A methionine sat in the middle of this site, on a strand lined with isoleucine, leucine and proline side chains. The target was a bacterial DUF3846 domain-containing protein, and the binder was a helical minibinder of 65 residues. All structures and binding changes were computed by a model judging predicted interfaces, and none was measured.

Target sequence: MNILVVEPGKRPYAKEISGELDSLQQTVGGYIQAIYPFDDPVALVCEEEALYHPEQEWNRPIKGYGVIKGTFFLCGLGEDDFTDLPQELTEKYTEFFRQAYDFVLVGNILMPIPLDD

Starting binder: SLALERLREVIEAAEVLLEQNLSKKTKKRIADLYKKMKDAEAKQVKSMEEVEGFYDALFDIVANP

Backbone model:
């Protein structure tokens, strides 16, 4: 199964995984959850309880979902399950997630700081 | 009120950001938002939705310079 991996502070990269549950969980570092923030047939798969893991880094802002914590990946949506991320969408979302951030707390406010390439 | 307390936190965040090494364009966008937030503070904002709108706007300025 072809996916696009997004790690905190890093550029996205394509990866092939088995697509078995253990493989999905190893990729995000825990139990998975999926969100669907885009109009494309794409799932964003992240760690279910990442907010409760203080060791996990803030990763990327997602409109309507706040800031995703920890590593996440994108995959395609088939009729019944997750499927390969098509090459066209891999290229699209590589560009979409190219800008990485560091995050700082200013008082109680979480703010992104764009990182240099 | 909770809204007013939250607004003051967002205002403080904007003040700290204005002291950072950001572009003149980004600082101007923050300063324009800051003026609007100070006006809302003076009117003793009650809407948490309005305050979260200020937070989202500030976040978007910094995340999309």
């Amino acid at each position: 199964m072809n996916i696009l991996v997004v790690e905190p502070g890093k550029r996205p990269y394509a990866k092939e995984i088995s697509g078995e549950l253990d493989s999905l969980q190893q990729t995000v570092g825990g139990y998975i959850q999926a969100i669907y923030p885009f109009d494309d047939p794409v799932a964003l798969v992240c760690e279910e309880e990442a907010l409760y893991h203080p060791e996990q880094e803030w990763n990327r802002p997602i409109k309507g979902y706040g800031v995703i914590k920890g590593t996440f990946f994108l995959c395609g949506l088939g009729e019944d399950d997750f499927t390969d991320l098509p090459q066209e969408l891999t290229e699209k979302y590589t560009e979409f997630f190219r800008q990485a951030y560091d995050f700082v707390l200013v008082g109680n406010i979480l703010m992104p700081i764009p990182l240099d390439d | 009120s909770l809204a007013l307390e939250r607004l003051r936190e967002v205002i403080e965040a904007a003040e700290v950001l204005l002291e950072q090494n950001l572009s003149k364009k980004t600082k101007k966008r923050i300063a324009d938002l800051y003026k609007k937030m100070k006006d809302a503070e003076a009117k003793q904002v009650k809407s948490m939705e309005e305050v979260e709108g200020f937070y989202d706007a500030l976040f978007d300025i910094v995340a999309n310079p």

That methionine, target Met111, met Leu17 from the binder's first helix and Tyr55 and Leu58 from its third. To one side, binder Val10 and Ala13 rested on target Ile109 and Val106, respectively. To the other, binder Phe59 and Val62 shared target Pro112.

The first mutant, with asparagine in place of Arg6 and tyrosine in place of Phe59, was predicted to weaken binding. Arg6 had only grazed the target, whereas Phe59 had nestled among target Pro61, Val67 and Pro112. A hydroxyl may have been unwelcome in that nonpolar spot, but the mutant could not be placed reliably and the edits were not separated.

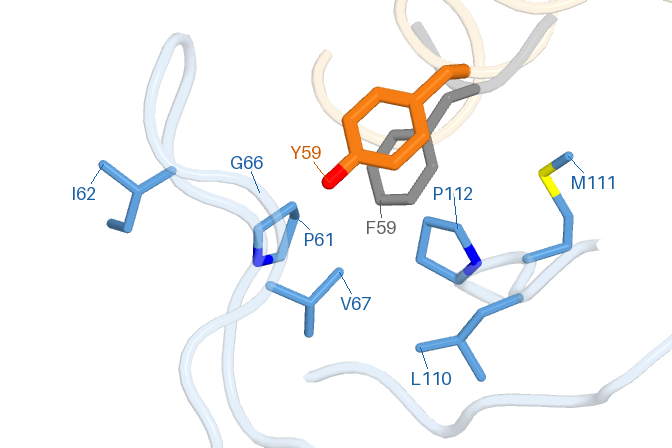
Tyrosine (orange) in place of binder Phe59 (gray), with target residues including Pro61, Val67 and Pro112 in blue. In every panel, a dashed line is a polar contact in that particular model; some don't hold up in repeat predictions, and the text doesn't count them.

Lysine in place of Glu12, together with tryptophan in place of Asn64, was predicted to strengthen binding over the starting design. The lysine lay against target Val106, which the glutamate had hardly reached. In the binder's tail, where asparagine had no lasting partner, the indole covered target Pro61, Ile62 and Lys63. Either could have helped by burying nonpolar surface, and both were carried forward in the current lead.

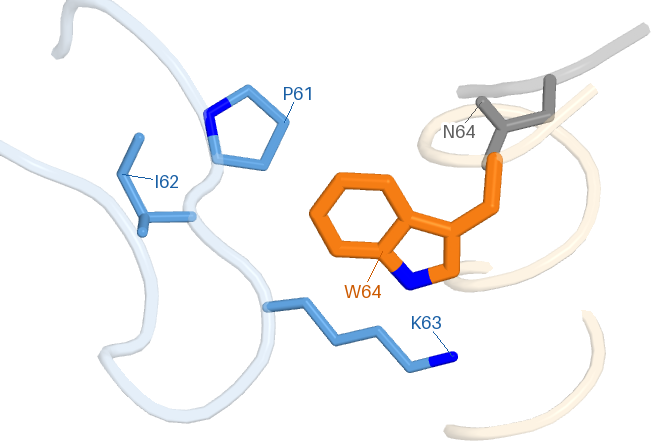
Tryptophan in place of binder Asn64, beside target Pro61, Ile62 and Lys63.

With phenylalanine in place of Lys43 and asparagine in place of Trp64, predicted binding weakened. Position 43, on the second helix, stayed clear of the target with either side chain. The asparagine gave up the indole's patch and merely brushed target Tyr101, while binder Val10 lost target Ile109. Lost packing was a plausible cause, though an indirect effect of the phenylalanine remained possible.

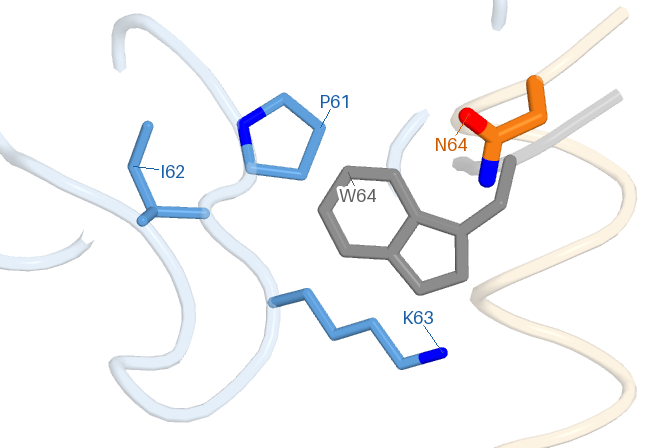
Asparagine in place of binder Trp64, with target Pro61, Ile62 and Lys63.

Lysine in place of Asn21 left predicted binding essentially unchanged. Both side chains skimmed target Asp116 from a binder loop, and the new positive charge formed no salt bridge with it. The current lead kept its asparagine.

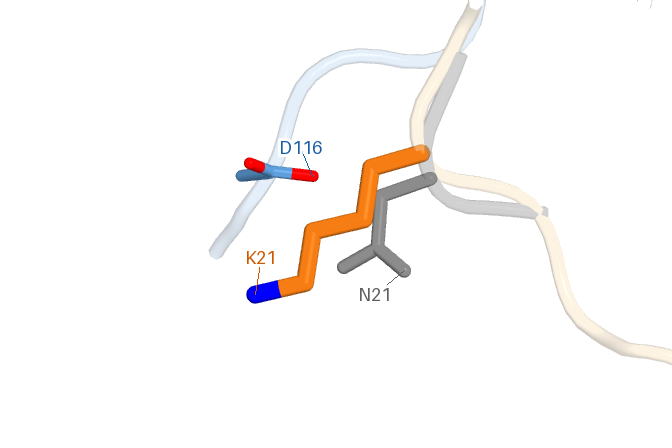
Lysine in place of binder Asn21, near target Asp116.

Tyrosine in place of Ala13 and tryptophan in place of Ala63 were together predicted to weaken binding. The tyrosine left target Val106 to lie along Met111, Pro112 and Ile113, hydrogen-bonding to the proline's backbone. The tryptophan, on the third helix, kept target Pro61 and added Ile62, Lys63 and Phe96. However, binder Val10 came off target Ile109 and binder Leu17 off target Met111, suggesting that the large rings gained their contacts by displacing the first helix.

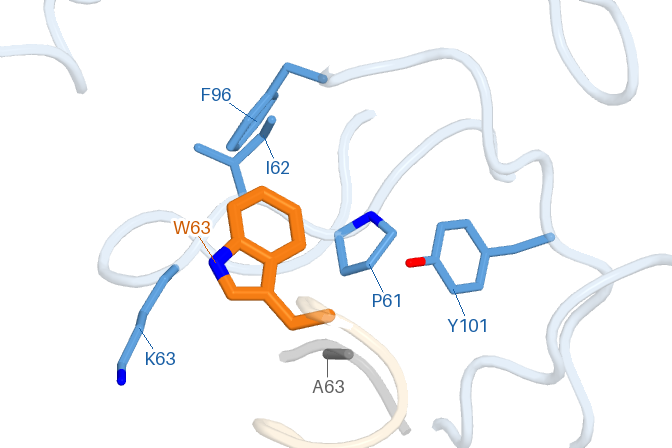
Tryptophan in place of binder Ala63, among target Pro61, Ile62, Lys63 and Phe96.

Phenylalanine in place of Leu58 was predicted to weaken binding sharply. The leucine had pressed against target Met111, and no dependable complex emerged with the ring there. Since both residues are hydrophobic, shape was the likelier problem, with a broad, rigid ring fitting poorly where a branched chain had sat.

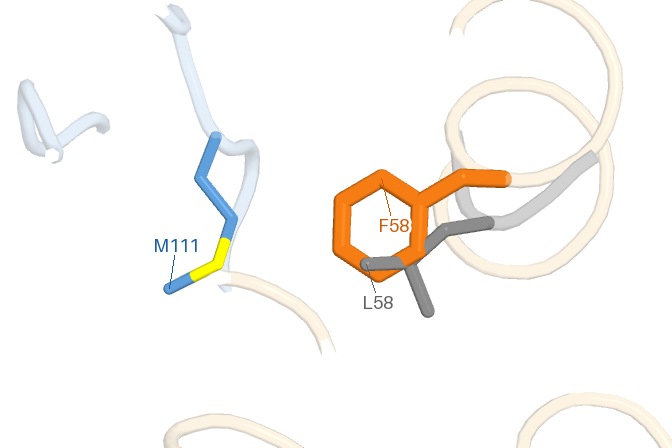
Phenylalanine in place of binder Leu58, next to target Met111.

A mutant with tryptophan in place of Glu9 and arginine in place of Val10 showed greatly weakened binding in the prediction. These first-helix neighbours had lain against target Gly107 and Ile109, respectively, and the mutant's placement was uncertain. Bulk against the target's backbone or a charge beside its isoleucine could each have been responsible.

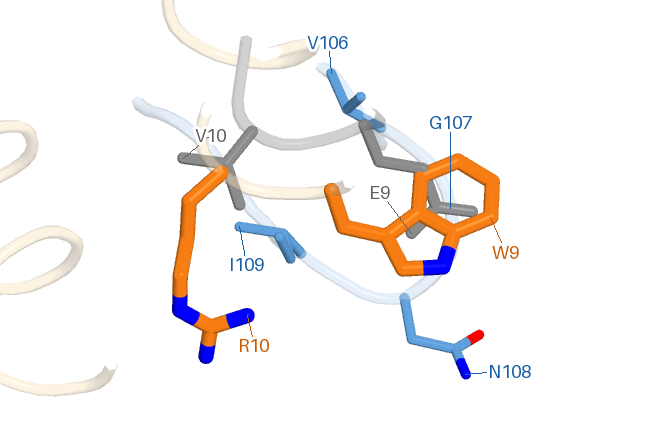
Tryptophan in place of binder Glu9 and arginine in place of Val10, facing target Val106, Gly107, Asn108 and Ile109.

Methionine in place of Val62 was predicted to strengthen binding greatly. From the third helix, valine had touched target Pro112 and Pro114, whereas methionine met Pro112 and Ile113. Its longer, flexible chain probably followed the nonpolar strand more closely. The first helix also resettled, bringing binder Glu9 and Ala13 onto target Ile109 and binder Val16 onto target Val106. This mutant became the current lead.

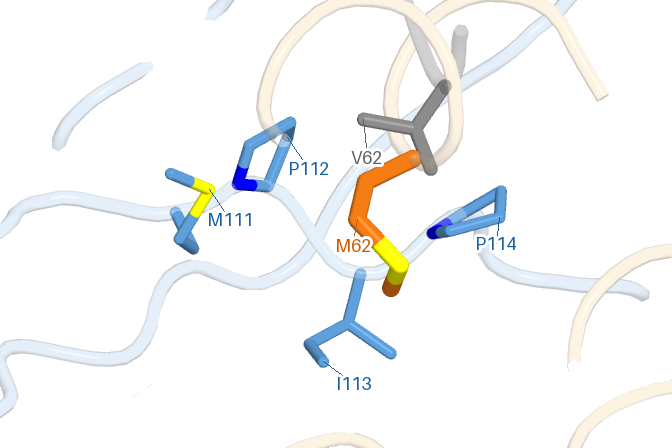
Methionine in place of binder Val62, along target Met111, Pro112, Ile113 and Pro114.

Isoleucine in place of Tyr55, paired with glutamate in place of Asp60, weakened predicted binding substantially. The tyrosine had spanned target Ile109 and Met111 and hydrogen-bonded to the backbone of Leu110, but isoleucine retained only Ile109. Either acid at binder position 60 made a salt bridge with target Lys63, so suspicion fell mainly on the loss of the ring.

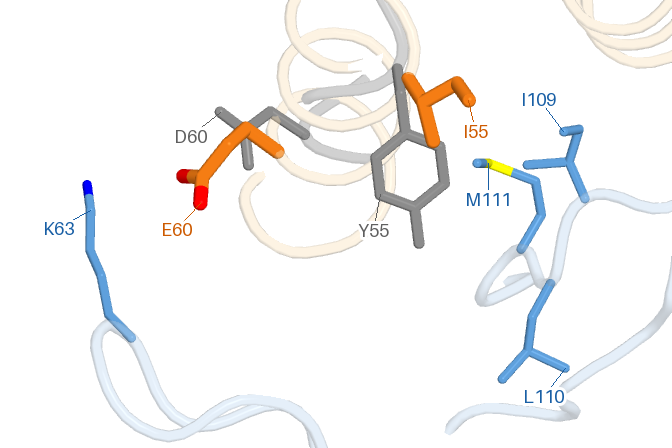
Isoleucine in place of binder Tyr55 and glutamate in place of Asp60, with target Lys63, Ile109, Leu110 and Met111.

For methionine in place of Ala13 and tryptophan in place of Ala63, the prediction was a severe weakening of binding. Ala13 had fitted against target Val106 and Ile109, and the backbone of Ala63 had hydrogen-bonded to target Tyr101. The mutant had no trustworthy bound arrangement. Enlarging both alanines again seemed to crowd the interface, though which mattered more was unresolved.

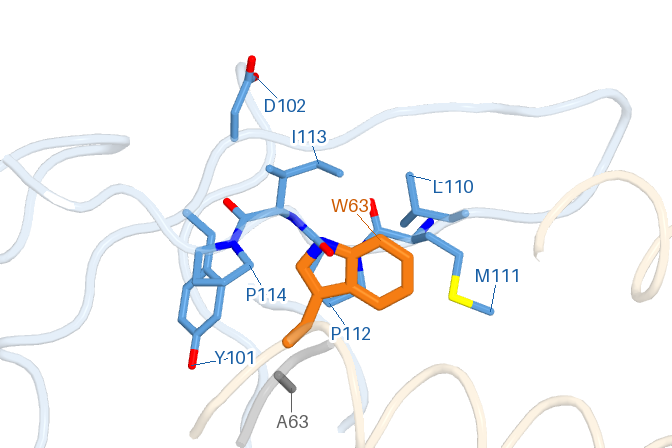
Tryptophan in place of binder Ala63, laid onto the earlier design's pose near target Tyr101, Asp102 and the stretch from Leu110 to Pro114.

Isoleucine in place of Tyr55, this time with serine in place of Ala63, was predicted to weaken binding by a wide margin. The serine preserved the backbone hydrogen bond to target Tyr101 and touched Pro61. The isoleucine again held target Ile109 while losing Met111 and the bond to Leu110. Seeing the same loss with different companion edits pointed toward position 55.

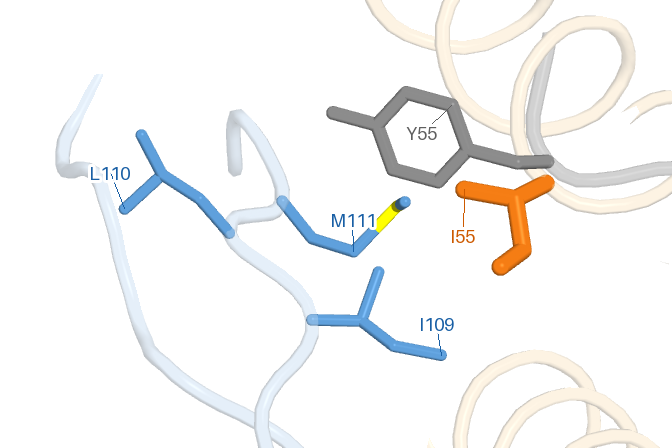
Isoleucine in place of binder Tyr55, opposite target Ile109, Leu110 and Met111.

Glutamate in place of Arg6 made no appreciable difference to predicted binding. Arginine had made glancing contact with target Asn108 and Ile109, and glutamate did so with Ile109 alone. Charge apparently mattered little this early in the first helix, and the edit was not kept.

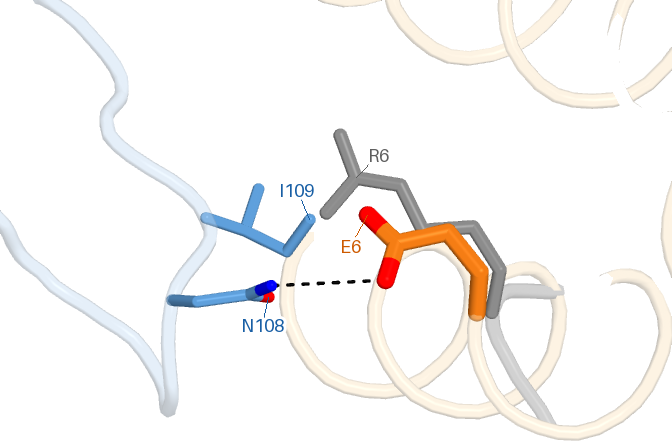
Glutamate in place of binder Arg6, near target Asn108 and Ile109.

Histidine in place of Tyr55, combined with asparagine in place of Trp64, was predicted to strengthen binding. The smaller ring still bridged target Ile109 and Met111 without the hydrogen bond to Leu110, which suggested that the packing mattered more than the bond. The asparagine surrendered the tryptophan's hold on target Pro61 and Lys63, but binder Ala63 moved onto that proline and binder Pro65 onto target Gln99. Neither edit was tested alone, and both passed into the current lead.

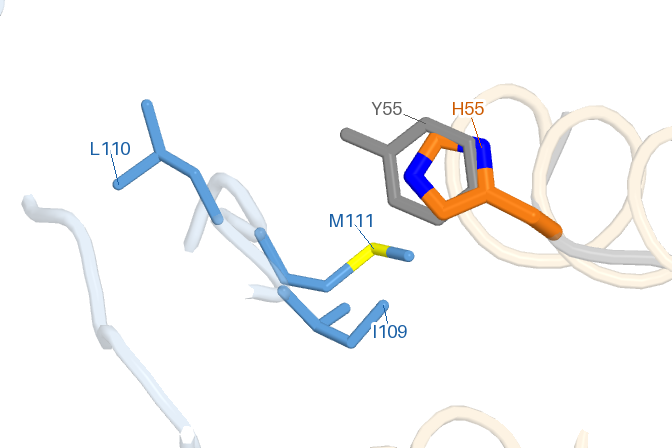
Histidine in place of binder Tyr55, opposite target Ile109, Leu110 and Met111.

With aspartate in place of Leu58, binding was predicted to weaken drastically. Where leucine had covered target Met111, the mutant offered a short, charged side chain, and its position on the target could not be settled. Stripping water from a carboxylate to set it against methionine would probably have been costly.

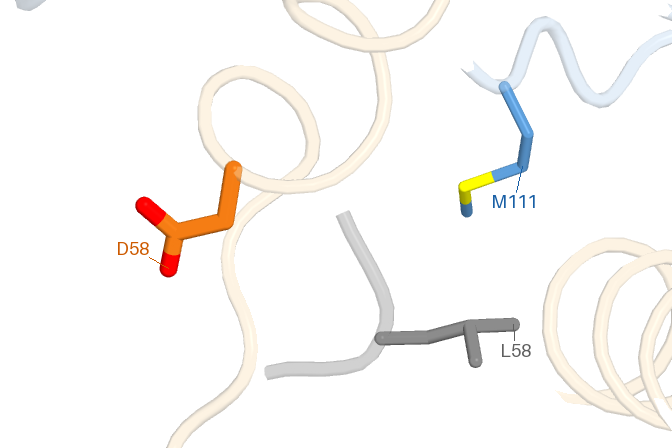
Aspartate in place of binder Leu58, laid onto the earlier design's pose beside target Met111.

Tryptophan in place of Met62 greatly weakened predicted binding. The methionine had fitted along target Pro112 and Ile113, and no convincing complex was obtained with its replacement. The indole was presumably too wide and stiff for a space that suited a slender chain.

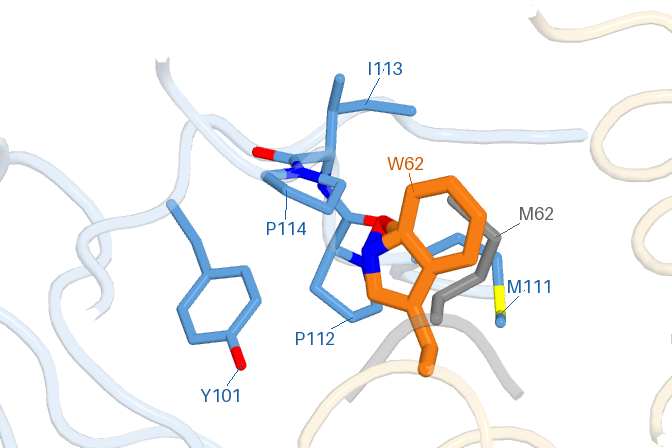
Tryptophan in place of binder Met62, with target Tyr101 and the strand from Met111 to Pro114.

Glycine in place of Val10 and tyrosine in place of His55 were jointly predicted to weaken binding severely. Val10 by then only brushed target Ile109, while His55 lay across Ile109 and Met111, and the mutant gave no reliable contacts to compare. Tyrosine had served in earlier leads, so glycine was the likelier culprit, perhaps because it destabilized the first helix.

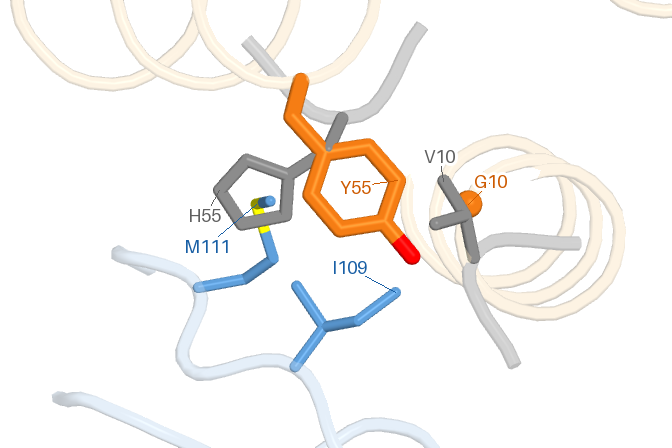
Glycine in place of binder Val10 and tyrosine in place of His55, with target Ile109 and Met111.

Valine in place of Met62, a return to the starting residue, was predicted to weaken binding greatly. It kept target Pro112 but fell short of Ile113, and binder Glu9 slipped off target Ile109. This mirrored the earlier exchange at this position and supported the idea that methionine's reach was what counted.

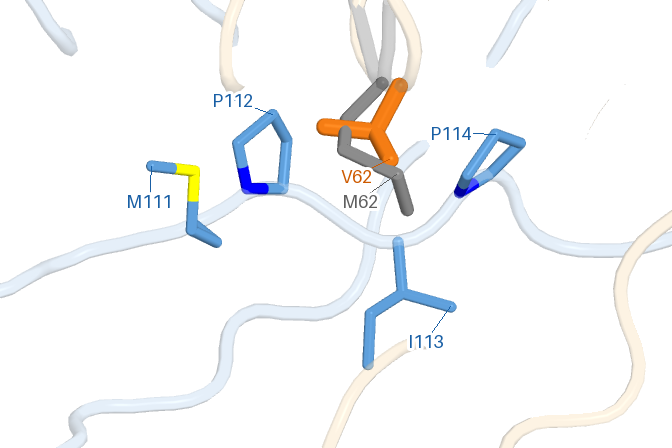
Valine in place of binder Met62, along target Met111, Pro112, Ile113 and Pro114.

The best design overall carried lysine in place of Glu12, histidine in place of Tyr55 and methionine in place of Val62, with position 64 back at its original asparagine. Its interface was modelled with confidence, and it was predicted to bind far more strongly than the starting design.

Final binder: SLALERLREVIKAAEVLLEQNLSKKTKKRIADLYKKMKDAEAKQVKSMEEVEGFHDALFDIMANP

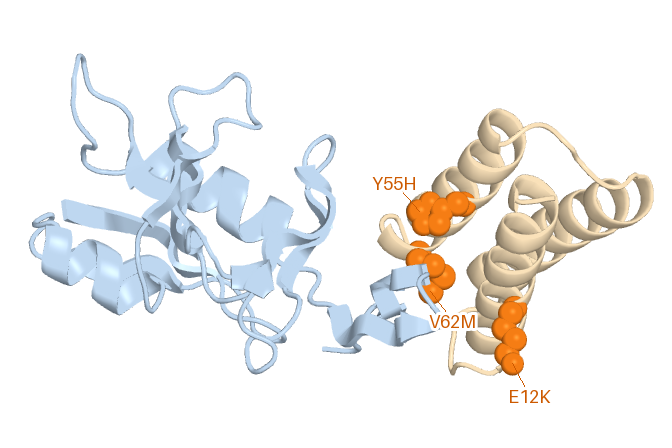
The final complex, with the target in pale blue, the binder in pale orange and side chains that differ from the start as orange spheres.

The predictions favored a binder that covered the target's nonpolar strand from Ile109 to Pro114 with closely fitted side chains. The binder's third helix carried the core: a flat ring at 55 spanning target Ile109 and Met111, leucine at 58 on Met111, phenylalanine at 59 extending to target Pro61 and Val67, and methionine at 62 reaching target Pro112 and Ile113. Single edits made the case clearest at 58 and 62. On the first helix, Lys12, Ala13 and Val16 covered target Val106, and Leu17 met target Met111 and Ile113. Peripheral binder positions 6 and 21 each tolerated a change of charge.

The changes to avoid in the binder were a bulky ring or an acid at 58, valine or tryptophan at 62 and, on the less direct evidence of paired edits, isoleucine at 55, tyrosine at 59, glycine or arginine at 10, and large residues at both 13 and 63. Around this strand, the predictions favored the length and shape that fitted each space over added hydrophobic bulk.